Binder substitutions at a charged and hydrophobic site on shikimate kinase

This site on shikimate kinase posed a problem of mixed chemistry. Methionine, leucine and aromatic side chains offered greasy surface to cover, but they lay among acids and arginines, whose charges are costly to bury without a partner.

Target sequence: MSLPKRVVLVGPMGAGKSTIGRMLAKELGYRFLDSDRIIEERCGANIPWIFDVEGESGFRERETAMLKELSEEPGTVLATGGGAVMRSENHALLKSDAMVVYLRASIDQQIERTRKDRNRPLLQNDNPEAVLRKLFALRDPIYTELADIVMHTDRKSPRLVVRQLVNRLNPKTPRHKRQRRKEGRSYAKGTS

The starting design was a helical minibinder of 63 residues: MTREETAELLHMYKSESIFVRSMAIDTKKKNPPDSPEAIQTVRELRGILEGIKARMEELEAML

This is the structural model for those sequences.
């Protein structure tokens, strides 16, 4: 039984990629990495500056190069950002020797979290709920198709999510939990 | 909000702005240029991006 060499977390802003990712990495004895922070550190520049000077294609080339380098490094939990999942060229790199986990919150939970944050820019638009629904409709299929595991996070603490992920990534009771990932039932289609 | 919390939130908005921009570009590439649905989607994404940029400017000023 073996843990995956790498774990990759995908999901929207506020899905807990950093909080859950750091806790998961600590539990597995892995390093936690954030793709957008790594790009900024390697460039010596913030990402808006990279876009202004090198354009979208310059950022994309740096992102893909970084993902390729990280795909060869075991013992990591990577939180993705920056639209890494939007380009098909990145999908093989994200999946290479990795379990991809979509941290999925229902659209209703995303709307509720946004309403509680009075300073979020989406609440300043004419119809922030419609905007969040549009973003969800555009993103959810991409994350679902990419993911090996869809982790439903509604109403769960970060500690519970991490415990459930550890069990799915390294099942210690192989009788029925071992088959969960692919044969199951899955309702959420994109989970497998 | 502490300085560390402000920096973390700024980082989250930076990542989100990149995703929204990428989504707008992808929508334009995958659809006919005169598709009404694609035009509306891109308009909505640009509005979201402008809101995110304004919030990032506020957060940067707090640092």
């Amino acid at each position: 039984m073996s843990l995956p060499k790498r774990v990759v977390l995908v999901g929207p802003m506020g899905a807990g990629k950093s909080t859950i990712g750091r806790m998961l990495a600590k539990e597995l004895g892995y390093r936690f990495l954030d793709s957008d922070r790594i790009i900024e550190e390697r460039c010596g520049a913030n990402i808006p500056w990279i876009f202004d000077v090198e354009g979208e294609s310059g950022f994309r080339e740096r992102e893909t190069a970084m993902l390729k380098e990280l795909s060869e490094e075991p013992g990591t939990v990577l939180a993705t950002g920056g639209g890494a999942v939007m380009r098909s060229e990145n999908h093989a790199l994200l999946k290479s020797d990795a379990m991809v986990v979509y941290l999925r919150a229902s659209i209703d939970q995303q709307i509720e979290r946004t309403r509680k944050d009075r300073n979020r820019p989406l609440l300043q638009n004419d119809n922030p709920e419609a905007v969040l629904r549009k973003l969800f409709a555009l993103r959810d299929p991409i994350y679902t198709e990419l993911a090996d595991i869809v982790m439903h996070t509604d109403r769960k603490s970060p500690r519970l999510v991490v415990r459930q992920l550890v069990n799915r990534l390294n099942p210690k009771t192989p009788r029925h939990k071992r088959q969960r990932r692919k044969e199951g039932r899955s309702y959420a289609k994109g989970t497998s | 909000m502490t300085r560390e919390e402000t920096a973390e939130l700024l980082h989250m908005y930076k990542s989100e702005s990149i995703f929204v921009r990428s989504m707008a570009i992808d929508t334009k590439k995958k659809n006919p240029p005169d598709s009404p649905e694609a035009i509306q989607t891109v308009r909505e994404l640009r509005g979201i991006l402008e809101g995110i940029k304004a919030r990032m400017e506020e957060l940067e000023a707090m640092l």

All structures and outcomes here were model-based predictions, and none was tested experimentally.

The binder's first helix made most of the starting contacts, with Ile18, Phe19 and Met23 against hydrophobic surface and Glu8, Lys14 and Glu16 in salt bridges. Each step made substitutions in the binder and was compared with the best design so far.

The first step, p.Lys14Tyr with p.Glu16Arg, was predicted to weaken binding greatly. Binder Lys14 had paired with target Glu40, and binder Glu16 with target Arg139. The variant had no reliable pose. Putting an arginine near Arg139 may have turned attraction into repulsion, though either substitution could have been responsible.

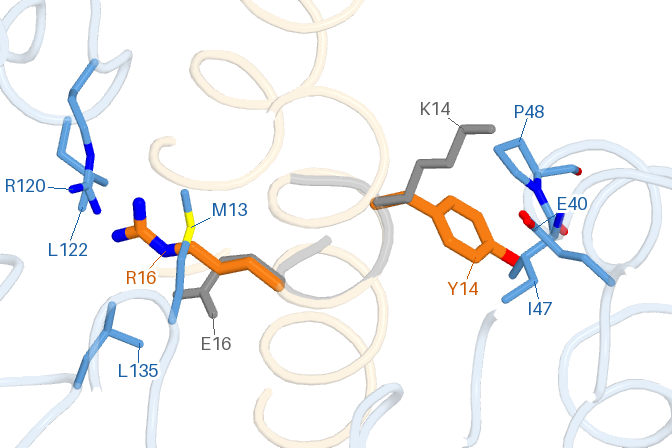
Close-up of p.Glu16Arg and p.Lys14Tyr laid onto the earlier pose near target Met13 and Glu40, with old side chains gray, new ones orange and target residues blue. These views use one predicted model apiece and draw its polar contacts as dashes; the text goes by what most predictions agree on, which may be fewer bonds.

With p.Lys14Glu, p.Glu16Ile and p.Met56Lys, the binder was modelled as holding the target far more loosely. No dependable pose emerged. The same salt bridges were at stake, and an acid at position 14 would probably have faced target Glu40. Binder Met56 had only grazed target Pro48.

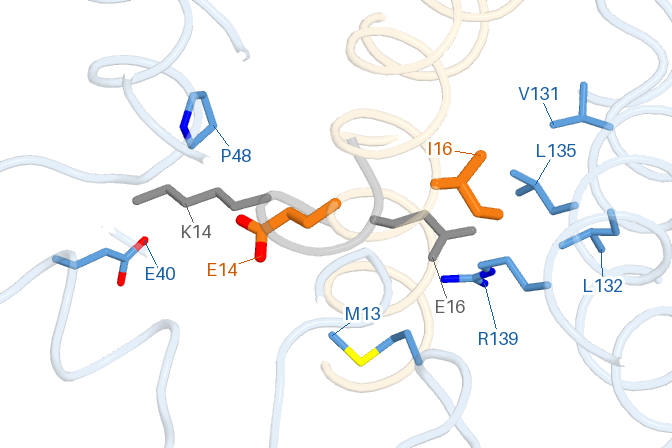
Close-up of p.Glu16Ile and p.Lys14Glu with target Glu40 and Arg139.

Modelling p.Met12Glu suggested better binding, and it was carried forward. Both side chains lay against target Met13, while binder Ile48 shifted from target Leu122 to Leu123. These contacts did not explain the gain.

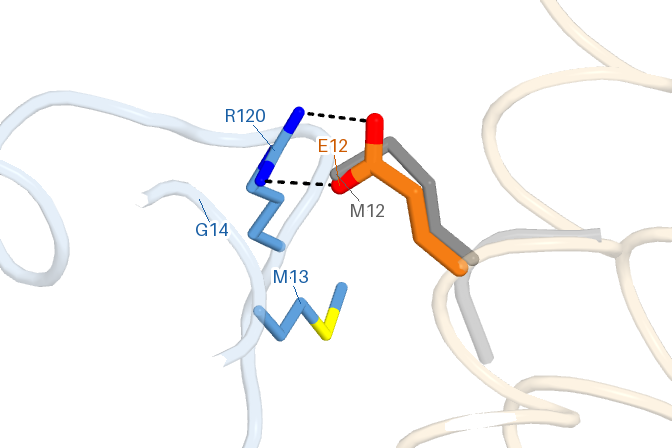
Close-up of p.Met12Glu with target Met13, Gly14 and Arg120.

For the p.Lys14Gln and p.Leu45Ile variant, binding was expected to be stronger, and both substitutions were kept. Binder Gln14 rested on target Pro48 instead of pairing with Glu40, and position 45 lost its contact with target Leu138. Binder Arg21 gained a salt bridge to target Asp52, and binder Met23 packed against target Leu135. Neither substitution could be credited alone, but the Lys14 bridge appeared dispensable.

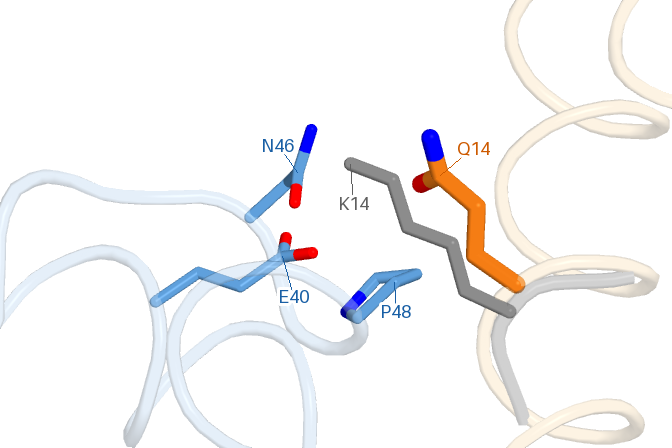
Close-up of p.Lys14Gln with target Glu40, Asn46 and Pro48.

Next, p.Arg21Asp was likely a wash for binding and was not kept. The aspartate gave up the bridge to target Asp52 but still touched target Phe51. New packing elsewhere, including binder Ile45 on target Leu135, may have compensated.

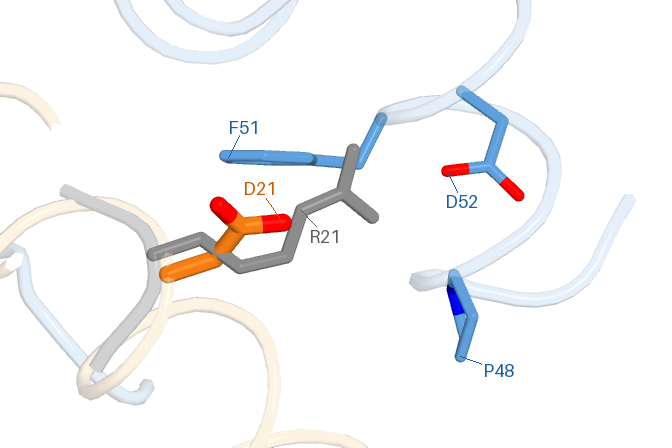
Close-up of p.Arg21Asp with target Pro48, Phe51 and Asp52.

The prediction for p.Ser22Leu was that binding would stay about the same, and the serine remained. Leucine traded hydrogen bonds to target Glu56 and Arg60 for packing against target Phe51 and Met86, while binder Phe19 and Met23 lost some contacts. The hydrophobic gain seemed roughly to balance the losses.

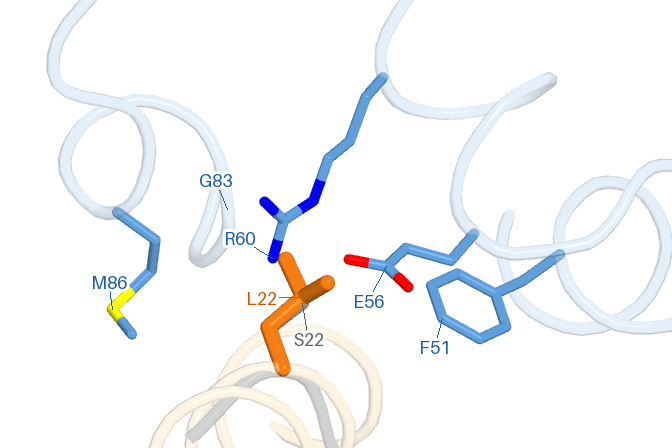
Close-up of p.Ser22Leu with target Phe51, Glu56, Arg60 and Met86.

With p.Glu8Asp, the binder was computed to bind much more loosely. The shorter acid kept the salt bridge to target Arg37 but lost the hydrogen bond to target Ser18, and binder Phe19, Ser22 and Met23 each shed contact. Reaching Arg37 with a shorter side chain may have pulled the helix out of its preferred seat.

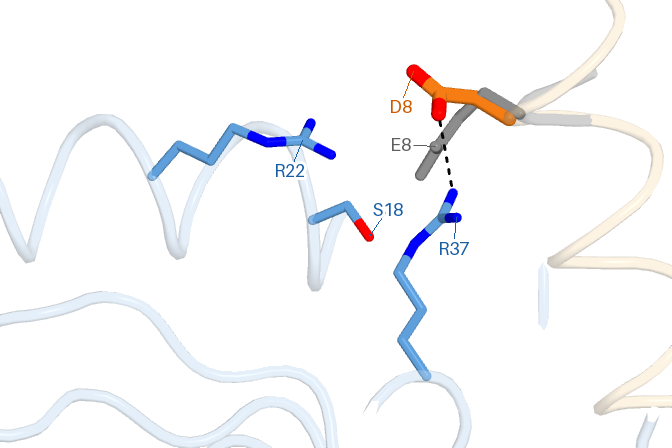
Close-up of p.Glu8Asp with target Ser18, Arg22 and Arg37.

Modelling p.Leu9Ala with p.Phe19Tyr suggested far poorer binding. The variant could not be placed with confidence. Binder Leu9 had merely brushed target Met13, whereas Phe19 had sat among target Gly82, Gly83, Met86, Arg139 and Tyr143. An added hydroxyl might have fitted badly there, but this step could not separate the two changes.

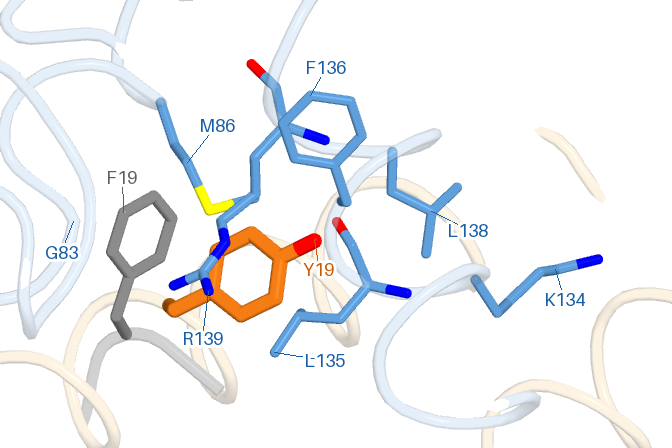
Close-up of p.Phe19Tyr laid onto the earlier pose near target Gly83, Met86 and Arg139.

For p.Tyr13Asn with p.Ser17Gly, expected binding was much weaker. Binder Tyr13 had covered target Met13, and Ser17 had lain at the edge of target Pro48. With no trustworthy pose, lost aromatic packing and a helix loosened by glycine were both plausible causes.

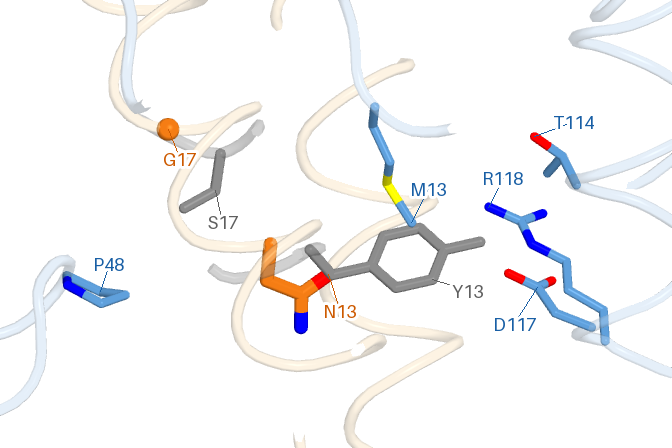
Close-up of p.Tyr13Asn and p.Ser17Gly laid onto the earlier pose near target Met13 and Pro48.

Together, p.Ser22Leu, p.Lys29Arg and p.Ile45Leu were a predicted improvement, and all were carried forward. Binder Leu22 replaced the serine's hydrogen bonds with packing against target Phe51, Phe59, Arg60 and Met86. Arg29 paired with target Glu56, which the lysine had hardly reached, although it also approached the like-charged target Arg60. That arginine gained binder Asp26 as a partner. The restored Leu45 met target Leu138 again, while binder Phe19 lost some packing. Since p.Ser22Leu alone had been neutral, the gain seemed to need at least one of its companions.

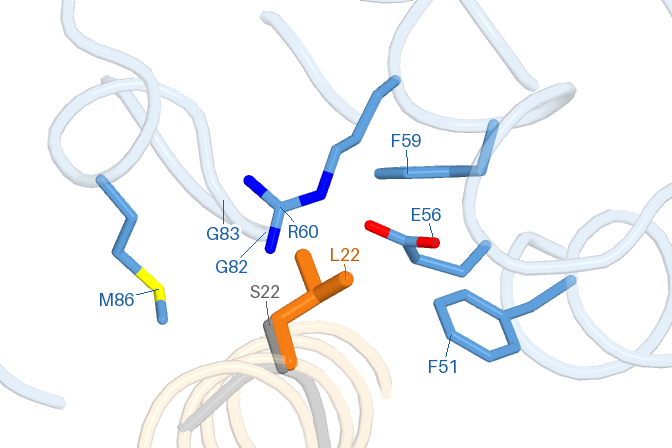
Close-up of p.Ser22Leu with target Phe51, Phe59, Arg60 and Met86.

The pair p.Leu9Ile and p.Gln14Asp was predicted to weaken binding sharply. No convincing pose remained. Binder Gln14 had rested on target Pro48, and an acid there might have been repelled by target Glu40. The β-branched isoleucine, a poorer helix former than leucine, could also have contributed.

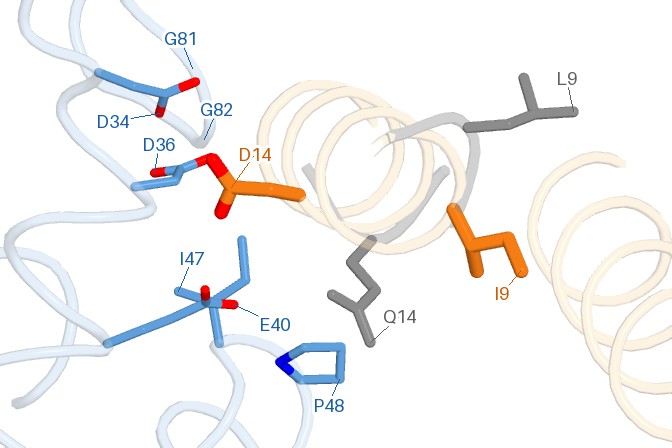
Close-up of p.Gln14Asp and p.Leu9Ile laid onto the earlier pose near target Asp36, Glu40 and Pro48.

With p.His11Tyr, p.Glu16Ser and p.Arg29His, the binder was modelled as binding far more loosely. Its placement was uncertain. Binder His11 had hydrogen-bonded to target Asp34 and packed against target Asp36 and Arg37, while the other two positions had formed salt bridges. Too much changed to single out a cause.

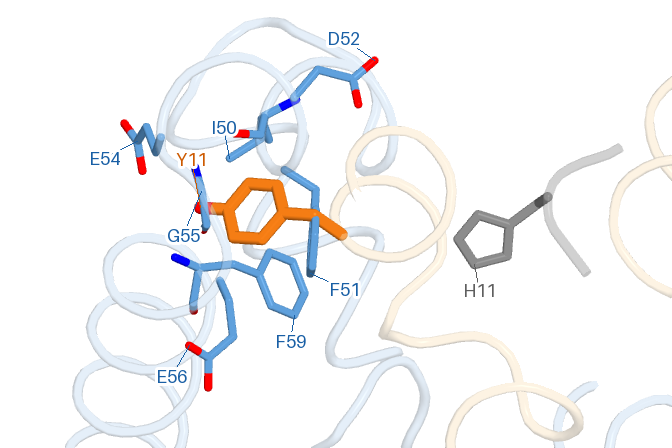
Close-up of p.His11Tyr laid onto the earlier pose, with target Phe51, Asp52 and Glu56 among the residues drawn.

Modelling p.Arg29Asn with p.Glu58Gln suggested essentially unchanged binding, and neither was kept. Both positions lost steady contact, giving up bridges to target Glu56 and Arg120 respectively. These pairs may have been worth little, or relief of the repulsion between binder Arg29 and target Arg60 may have offset them. Binder Glu8 also lost its hydrogen bond to target Ser18, so that loss alone probably did not explain the p.Glu8Asp result.

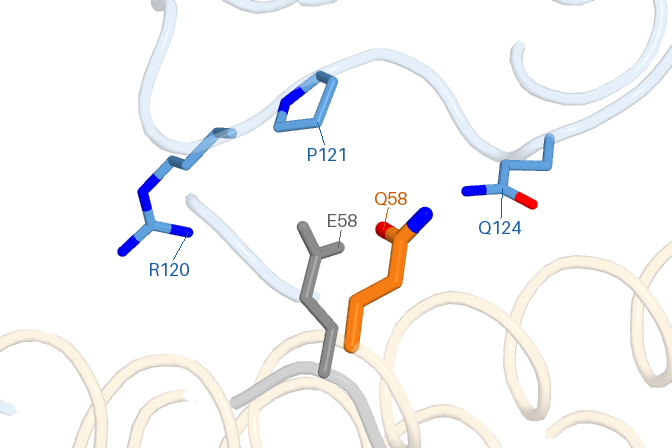
Close-up of p.Glu58Gln with target Arg120, Pro121 and Gln124.

For p.Glu16Met with p.Arg29Gln, binding was expected to be far weaker. Binder Met16 retained contact with target Met13 and reached target Leu135, but could not pair with target Arg139. Gln29 scarcely met target Glu56. Because the preceding step had tolerated losing Arg29, the missing acid at position 16 was the likelier cause.

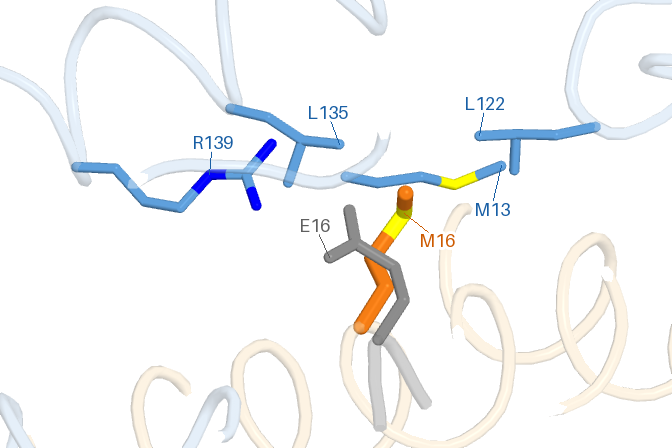
Close-up of p.Glu16Met with target Met13, Leu135 and Arg139.

The substitution p.Glu12Asp likely made little difference to binding and was set aside. Either acid lay against target Met13, suggesting that length mattered little here. Hydrogen bonds from binder Glu8 to target Ser18 and from binder His11 to target Asp34 disappeared without evident cost.

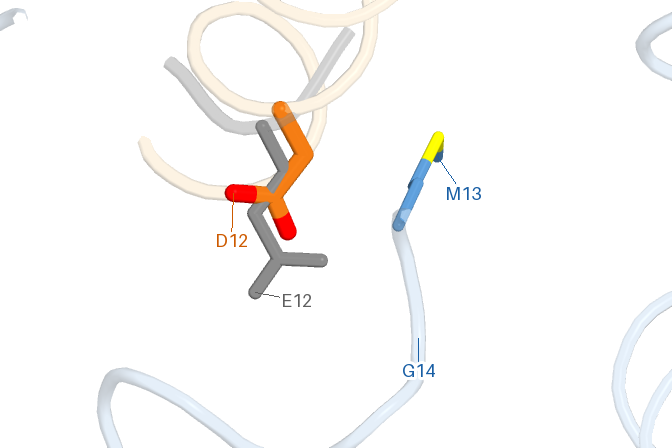
Close-up of p.Glu12Asp with target Met13 and Gly14.

The combination of p.Gln14Arg, p.Leu22Phe and p.Arg55Lys was predicted to leave binding about the same and was not adopted. Binder Arg14 extended its packing from target Pro48 to Asn46 and Ile47, and Phe22 added target Glu56 and Gly83 to the leucine's contacts. Lys55 left the like-charged target Arg120 and hydrogen-bonded to the backbone of target Arg118. The larger side chains appeared to fit, without net benefit.

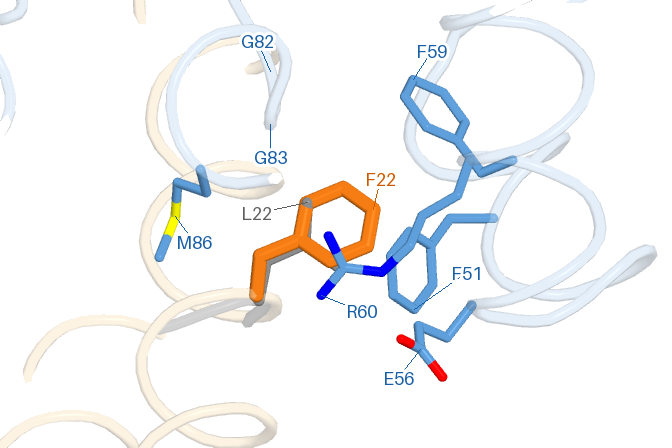
Close-up of p.Leu22Phe with target Phe51, Phe59, Arg60 and Met86.

With p.Glu37Ile, the binder was computed to bind about as tightly as the best design so far, which stood. Neither side chain made steady contact with the target, consistent with a position outside the interface.

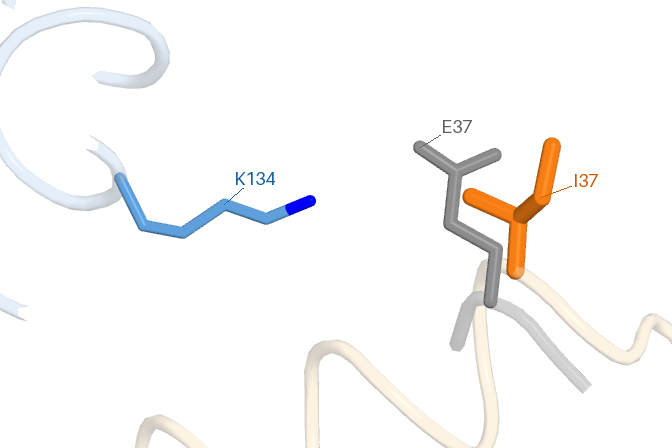
Close-up of p.Glu37Ile with target Lys134.

Modelling p.Phe19Tyr alone suggested poorer binding, and the phenylalanine stayed. Tyrosine kept the contacts with target Met86 and Arg139, added packing against target Gly83 and Tyr143, and hydrogen-bonded to the latter. The contacts did not explain the decline, though stripping water from the hydroxyl may have cost more than its new bond returned.

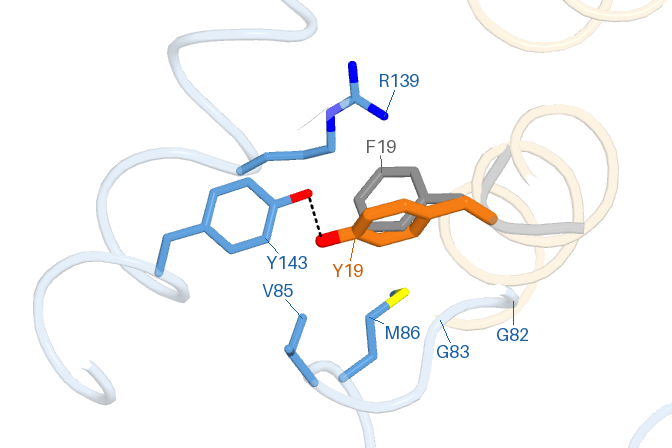
Close-up of p.Phe19Tyr with target Gly83, Met86, Arg139 and Tyr143.

The best design overall came from the tenth step and differed from the start by p.Met12Glu, p.Lys14Gln, p.Ser22Leu and p.Lys29Arg. It had a confidently modelled interface and was predicted to bind far better than the start.

Final sequence: MTREETAELLHEYQSESIFVRLMAIDTKRKNPPDSPEAIQTVRELRGILEGIKARMEELEAML

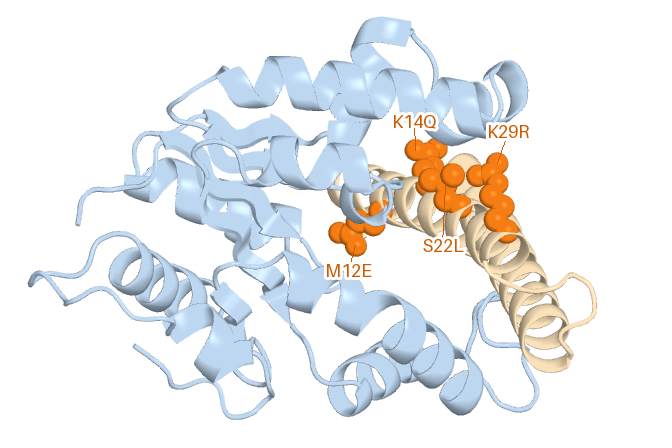
The whole final complex, with the target pale blue, the binder pale orange and side chains that differ from the start as orange spheres.

The predictions favored a hydrophobic center on the binder's first helix, flanked by well-placed acids. Binder Ile18 and Leu22 covered the patch around target Phe51 and Phe59, and binder Phe19 and Met23 covered target Met86, with Leu45 and Ile48 extending the packing to target Leu138 and Leu135. Position 19 preferred phenylalanine to tyrosine. Position 8 preferred glutamate to aspartate opposite target Arg37. Every variant lacking Glu16, the partner of target Arg139, fared far worse, though each carried other changes. Position 12 did well with either acid, and position 14 with glutamine or arginine.

The predictions argued against shortening Glu8, replacing Glu16 or adding a hydroxyl to Phe19. Less certainly, since these changes came only in combinations, they discouraged an acid at position 14 and replacement of binder His11 or Tyr13. Salt bridges from binder positions 21, 29 and 58 appeared optional, and added contacts were no guarantee of better predicted binding.